Mutating a Helical Minibinder Against a DUF4325 Domain-Containing Protein

The target was a bacterial DUF4325 domain-containing protein.

Target sequence: MNTIIISQFSNEAASKTKGLILREHIEKFLSANEECITVDFKGITRFASPFFNNSFSALALIYGFSVIRSIHLINIDEVGRMTYETSLSNAEMVSDHPEQINQINQIIENTPKKVML

Starting binder sequence: MSVRERMEALIEYARQSPKHPEEKAEAIREALEEYRKIEEEMEEAKEEGDEEKLERLEYEGEDVFDKLFSKIMKLLLQ

The predicted pose of the binder on its target:
Amino acid sequence: MNTIIISQFSNEAASKTKGLILREHIEKFLSANEECITVDFKGITRFASPFFNNSFSALALIYGFSVIRSIHLINIDEVGRMTYETSLSNAEMVSDHPEQINQINQIIENTPKKVML
Amino acid sequence: MSVRERMEALIEYARQSPKHPEEKAEAIREALEEYRKIEEEMEEAKEEGDEEKLERLEYEGEDVFDKLFSKIMKLLLQ
């Protein structure tokens, strides 16, 4: 059984650091060509996009979005599922539309930085 | 690069397109209101020296940006 239990290493699904830990766990199964991967969110009530951006979405850019979408998420509430979907959808849009992302980045690079006092 | 700087760039990018002007404006207003509340809480956490709360608020700010990014890009890619 290929089940990763988030509560064994985090009390929330919010930070980049905890996202990178999840990424490592999932990648262990993916690199071994394991199927039927499950991630269990039981007891997790706080979610933020850095967690998902640095786990599922980072892996989707390497292994493919259909592969990552096949991972079963259990015991995740609606907020968590929406955060997951937003992260993955954003990553896919970035991957599919690099010219538009470049335009946004050009605006950032051409905007004067504020002086801190 | 701060969340605020990235949001400002995304908003400027969105306003350059004529697509879906009312829907874009609503998404932008909602995101700016949400982020303003986070910034107020971040200032309070800084004054209190509550580094754990400040870190969590930074993550919530990233969430506001990503939600706005998703809404804007879906509108522009239709």

All structures and outcomes described here were computed from a structural model and remain untested by experiment.

The first step made the mutations D63N and D66Q in the binder's third helix. Asp63 had only grazed the target, while Asp66 hydrogen-bonded to target Ser49 and Asn53. Grafting the pair onto the starting design loosened its predicted grip, so the start remained the baseline. Asn63 bonded to the backbone of target Phe47 and Ser49, and Gln66 turned to target Asn90. Giving up the Asp66 bonds and two negative charges together may have outweighed those gains in this sequence.

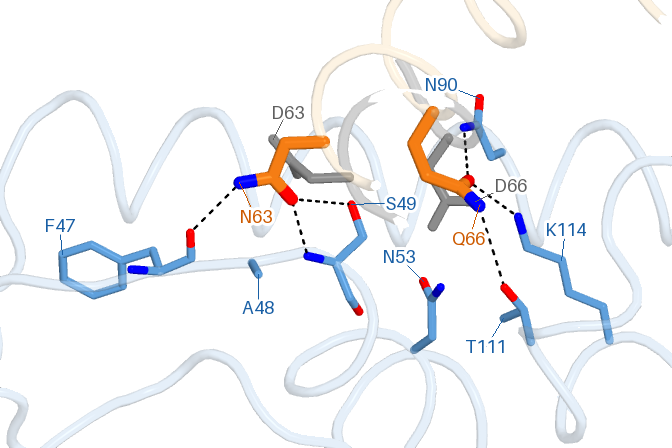
D63N and D66Q, with old side chains in gray and new ones in orange, beside target Phe47, Ser49, Asn53 and Asn90 in blue. Dashes in these pictures mark polar contacts in a single prediction; some don't hold up in repeat predictions, and the text doesn't count them.

Next came M1Y and S70Y. Binder Met1 had rested against target Ile108, and Ser70 brushed target Thr86, Asn90 and Met93. The mutations made for a far worse predicted binder. Tyr1 moved to target Pro112, Tyr70 pressed against target Asn90, Met93 and Val94, and the binder shifted position, suggesting that at least one ring was hard to accommodate.

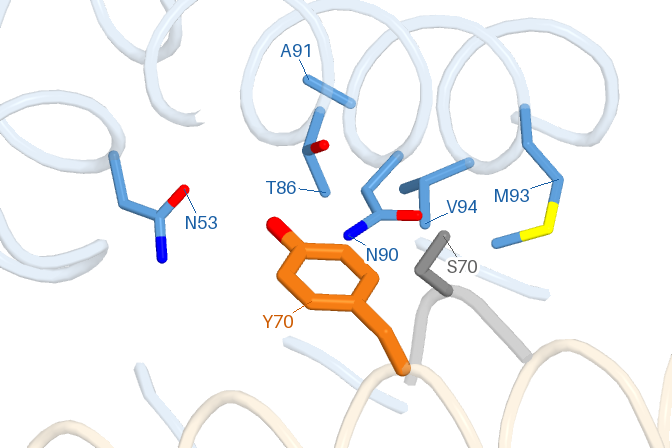
S70Y beside target Asn90, Met93 and Val94.

R56D and L77K replaced an arginine paired with target Glu12, close to the like-charged Arg46, and a leucine lying against target Met93, His97 and Gln100. Together they hurt modelled binding. Asp56 formed a salt bridge with Arg46 instead, while Lys77 kept only Met93. The new charge pair apparently did not repay the lost bridge and packing.

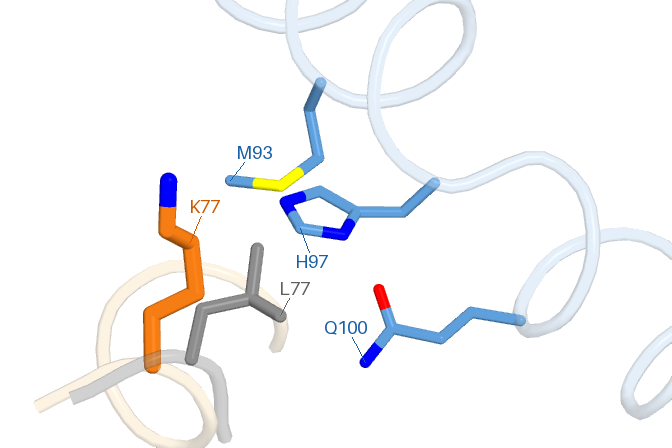
L77K beside target Met93, His97 and Gln100.

Y59A removed a ring that covered target Ala14, Ser15 and Ala48, while S70T enlarged the lightly engaged serine. This design was predicted to bind worse. Ala59 touched only target Pro50, and Thr70 hydrogen-bonded to target Asn90. Alanine was probably too short to cover the original patch, although the threonine may have contributed.

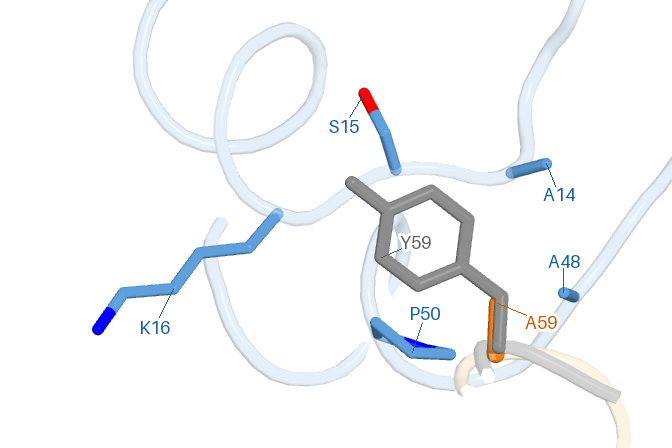
Y59A beside target Ala14, Ser15, Ala48 and Pro50.

The following step combined A9K, Y13E and I38L. In the binder's first helix, Ala9 had touched target Ile107 and Ile108, and Tyr13 lay across target Gln103, Ile104 and Ile107. Ile38, in the second helix, had no lasting target contact. Predicted binding diminished. Lys9 retained only Ile107 and Glu13 only Ile104, while Leu38 stayed off the interface. Charged side chains likely suited these nonpolar isoleucines poorly.

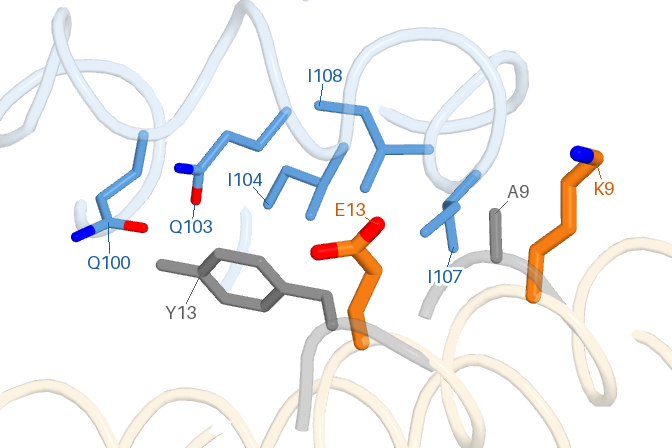
A9K and Y13E beside target Gln103, Ile104, Ile107 and Ile108.

Y13Q and S70Y removed that same first-helix ring and placed one where Ser70 skimmed the target. Computed affinity was far lower than the baseline's. Gln13 still touched target Ile104 and Ile107, and Tyr70 met target Asn90 and Val94, but the binder moved, and its Asp66 and Phe69 lost their contacts with Asn90. Both designs containing Tyr70 had shifted, which pointed to crowding there without isolating it.

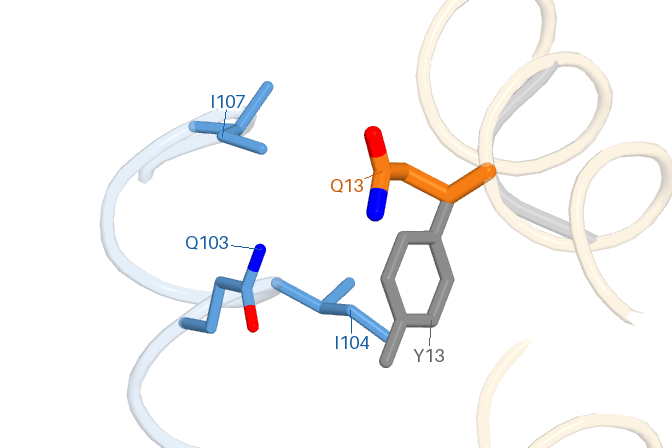
Y13Q beside target Gln103, Ile104 and Ile107, with the old binder overlaid on the new pose.

E8D, Q16K and D63N altered three weakly involved binder residues. Glu8 had no persistent partner, Gln16 grazed target Ile107, and Asp63 lay at the edge of target Ala48, Ser49 and Thr83. Adding them improved the predicted grip, and all three entered the baseline. Asp8 and Lys16 gained no contacts, but Asn63 settled against Ala48 and bonded to the backbone of target Phe47 and Ser49. An amide can both donate and accept hydrogen bonds, making Asn63 a plausible contributor, though it was not tested alone.

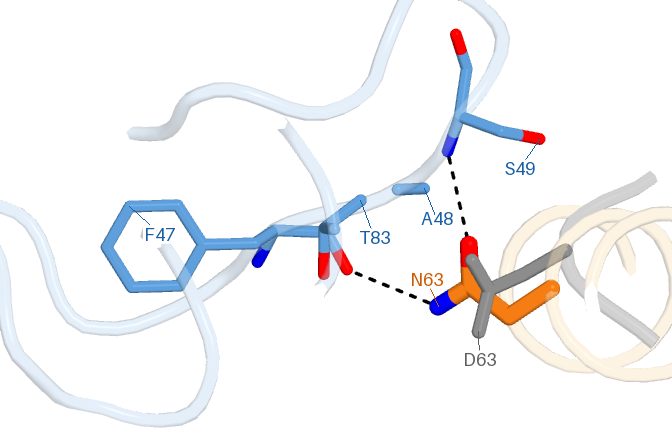
D63N beside target Phe47, Ala48 and Ser49.

Y59E and D66Q then replaced the ring on target Ala14, Ser15 and Ala48 and the aspartate bonded to target Ser49 and Asn53. The pair made for a better predicted binder and was carried forward. Glu59 kept Ala14 and Ser15 while adding a salt bridge to target Arg46, and the Gln66 side chain bonded to target Asn90. The baseline now contained both mutations from the first step. Perhaps the new bridge offset their cost, or their value depended on the surrounding sequence.

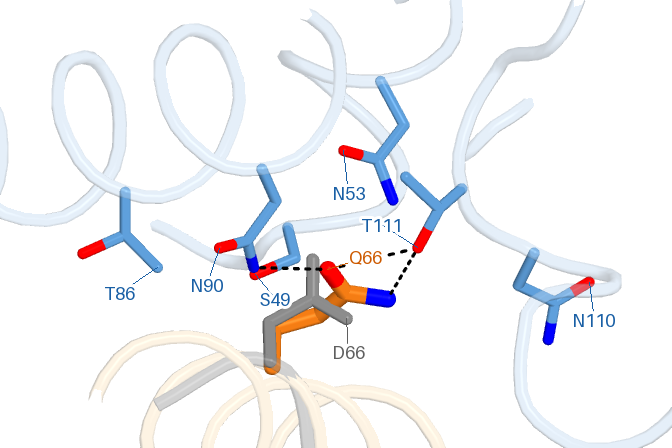
D66Q beside target Ser49, Asn53 and Asn90.

E60W and K74M exchanged two charges for nonpolar groups. Binder Glu60 had formed a salt bridge with target Arg46, and Lys74 leaned on target Met93. The exchange hurt modelled binding greatly. Met74 kept the Met93 contact, but Trp60 found no stable partner and the binder changed position. Losing the bridge was a likely cause.

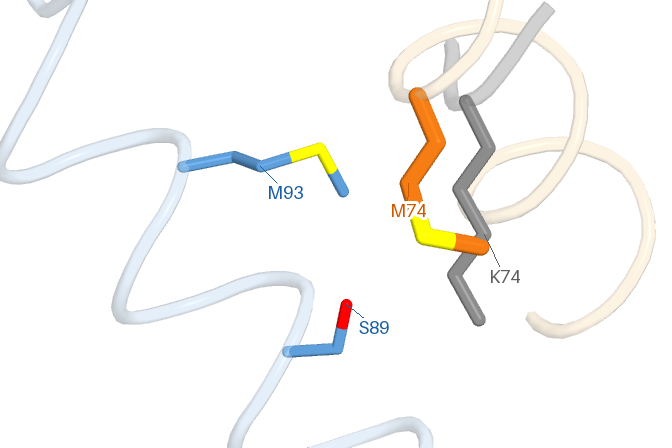
K74M beside target Ser89 and Met93.

F69V and S70L redistributed bulk between neighbors. Binder Phe69 had spanned target Asn90, Val94, Ile104 and Ile108, while Ser70 made only glancing contact. The variant was expected to bind far worse. Val69 reached only Ile108, and Leu70 lay against target Thr86, Ser89 and Asn90. Extra packing next door apparently could not replace the ring's reach.

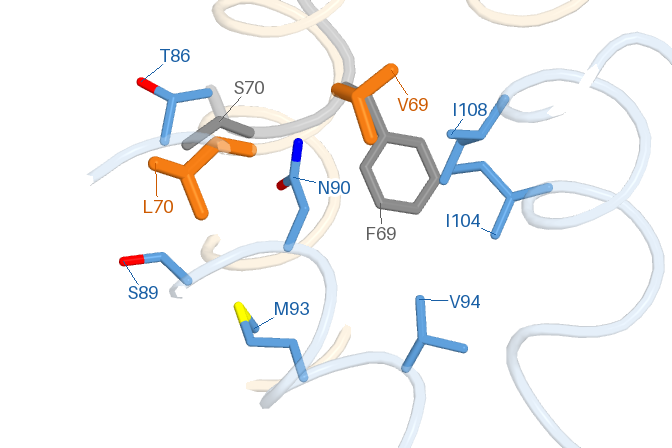
F69V and S70L beside target Thr86, Asn90, Val94, Ile104 and Ile108.

E59F and E60N neutralized both binder glutamates that paired with target Arg46. Predicted binding diminished sharply. Phe59 covered target Ala14, Ser15 and Ala48, much as the original tyrosine had, while Asn60 held no lasting contact. The result suggested that covering this patch was insufficient without a negative charge for Arg46.

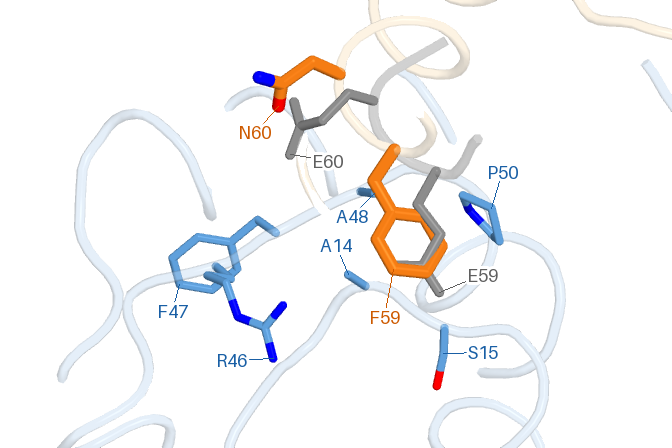
E59F and E60N beside target Ala14, Ser15, Arg46 and Ala48.

N63D and Q66N changed one amide bonded to target Phe47 and Ser49 and another bonded to target Asn90. Computed affinity was similar, and the baseline was retained. Asp63 lost the Phe47 bond but kept those to Ser49, while Asn66 bonded to target Ser49 and Asn53. The two polar arrangements seemed to be of roughly equal value.

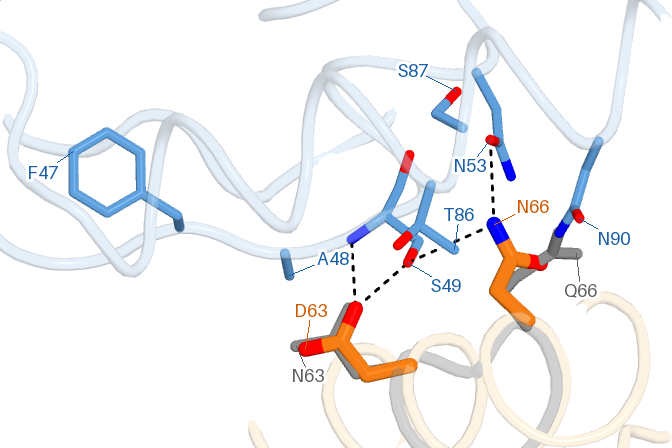
N63D and Q66N beside target Phe47, Ser49, Asn53 and Asn90.

R56E was then paired with F69V. Binder Arg56 had lain against target Arg46 with a backbone hydrogen bond, and Phe69 bridged the target helices carrying Val94 and Ile104. These mutations greatly loosened the predicted grip. Glu56 scarcely reached Arg46, which paired with binder Glu55 and lost Glu60, and Val69 again touched only target Ile108. Reversing the charge seemed merely to reshuffle salt bridges while the ring's packing was lost.

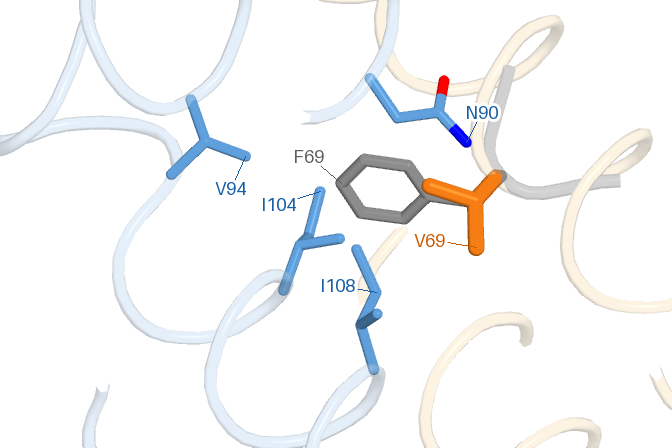
F69V beside target Asn90, Val94, Ile104 and Ile108.

R56N and N63Q shortened the residue beside target Arg46 and lengthened the amide bonded to the backbone of target Phe47 and Ser49. They made for a far worse predicted binder. The model could not place this variant reliably on the target, so no contacts were available to explain the result.

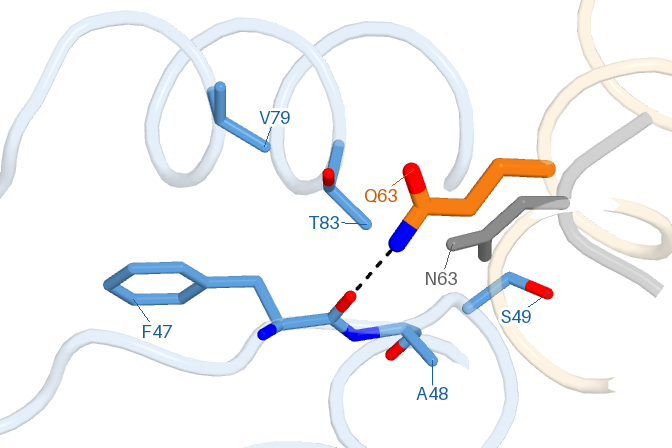
N63Q with target Phe47, Ala48 and Ser49.

M1S and L32E lay outside the main interface. Binder Met1 had only brushed target Glu109, and Leu32, in the second helix, had no regular target contact. The pair helped modelled binding and joined the baseline. Ser1 grazed target Ile108, and Glu32 remained unengaged. Elsewhere, binder Ala9, Glu12 and Tyr13 gained contacts with target Ile108, Ile107 and Gln100, respectively, while other contacts with those isoleucines disappeared. The first helix may have settled differently, but the contacts did not clearly explain the gain.

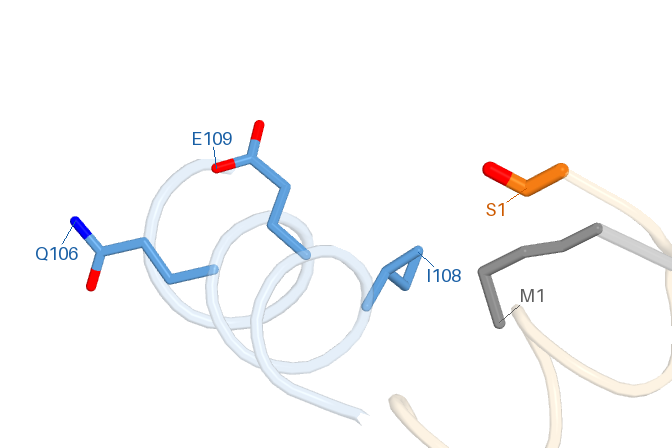
M1S beside target Gln106, Ile108 and Glu109.

R56K, Q66G and K74H followed. Binder Arg56 had engaged target Glu12 and Arg46, Gln66 contacted target Ser49 and Asn90, and Lys74 skimmed target Ser89 and Met93. The variant was predicted to bind about as well as the baseline and was not adopted. Lys56 preserved the Glu12 salt bridge, Gly66 kept the backbone bond to Asn90, and His74 rested on Met93. Lysine apparently could stand in for arginine, and the side chain at position 66 seemed dispensable in this combination.

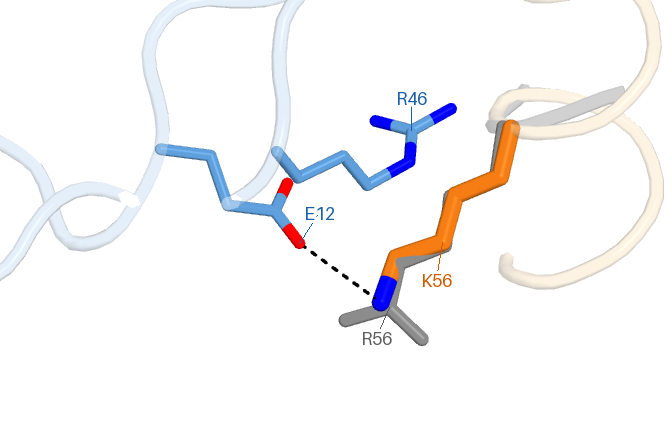
R56K beside target Glu12 and Arg46.

Q66S, S70Q and L77H altered the glutamine on target Ser49 and Asn90, the serine near target Thr86, and the leucine on target Met93 and His97. Predicted binding was preserved, and the baseline stood. Ser66 still bonded to Asn90, Gln70 bonded to target Thr86 and Ser89, and His77 touched target His97 and Gln100. A flexible polar side chain apparently fitted at position 70, with its new bonds perhaps balancing packing lost elsewhere.

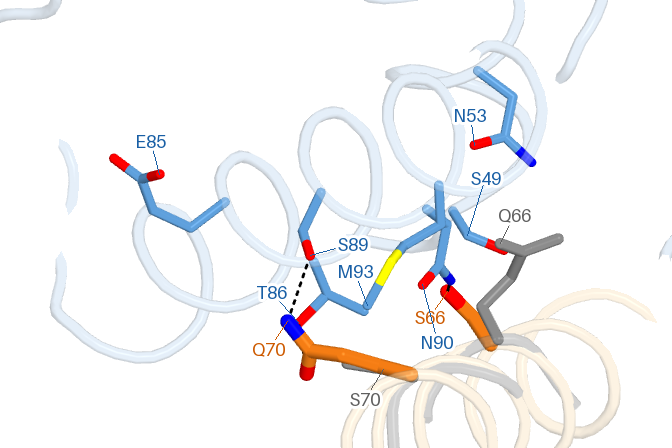
Q66S and S70Q beside target Ser49, Thr86, Ser89 and Asn90.

A9Y and E60Y replaced the alanine on target Ile107 and Ile108 and a glutamate paired with target Arg46. Computed affinity was far lower. Tyr9 added target Ile104, but binder Glu12 and Tyr13 lost contacts, and Tyr60 lay against Arg46 without a salt bridge. The missing charge, crowding along the first helix, or both could have been responsible.

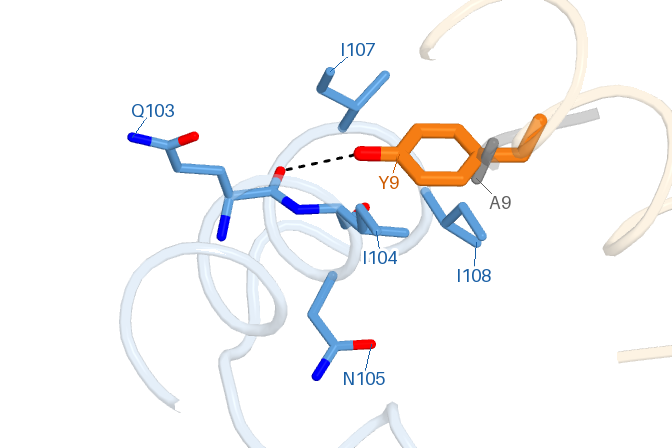
A9Y beside target Ile104, Ile107 and Ile108.

The best design overall carried M1S, E8D, Q16K, L32E, Y59E, D63N and D66Q. It was predicted to bind far better than the start, with a confidently modelled interface.

Final binder sequence: SSVRERMDALIEYARKSPKHPEEKAEAIREAEEEYRKIEEEMEEAKEEGDEEKLERLEEEGENVFQKLFSKIMKLLLQ

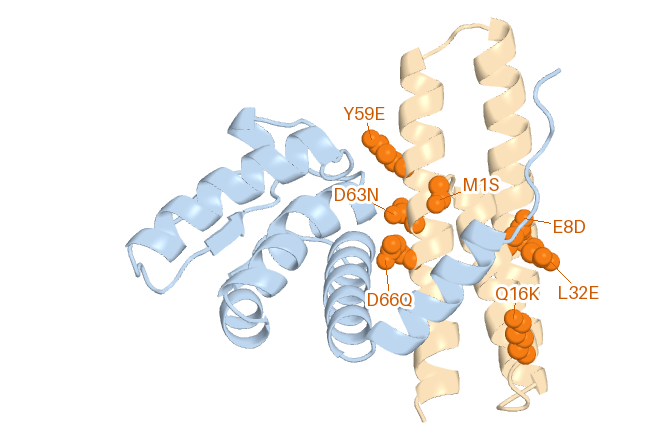
The final complex, with the target in pale blue, the binder in pale orange and the mutated side chains as orange spheres.

The predictions favored a third helix that ran from charged through polar to nonpolar contacts, although mutations always came in groups and individual roles remained inferences. At the charged end, binder Glu59 and Glu60 paired with target Arg46, and arginine or lysine at position 56 met target Glu12. In the middle, binder Asn63 matched the backbone of target Phe47 and Ser49, with aspartate tolerated alongside Asn66. Position 66 accepted several polar residues and even glycine. Farther along, binder Phe69, Met73 and Leu77 covered the target surface from Asn90 to Ile101. On the first helix, a small Ala9 and an aromatic Tyr13 suited the patch around target Ile104, Ile107 and Ile108.

The changes to avoid, by these predictions, were removing binder Glu60, shrinking Phe69 to valine and placing tyrosine at position 70, each of which accompanied a large loss every time it appeared. Serine or glutamine was the safer choice at position 70. On weaker evidence, the predictions also favored keeping the positive charge at position 56 and leaving positions 9 and 13 uncharged.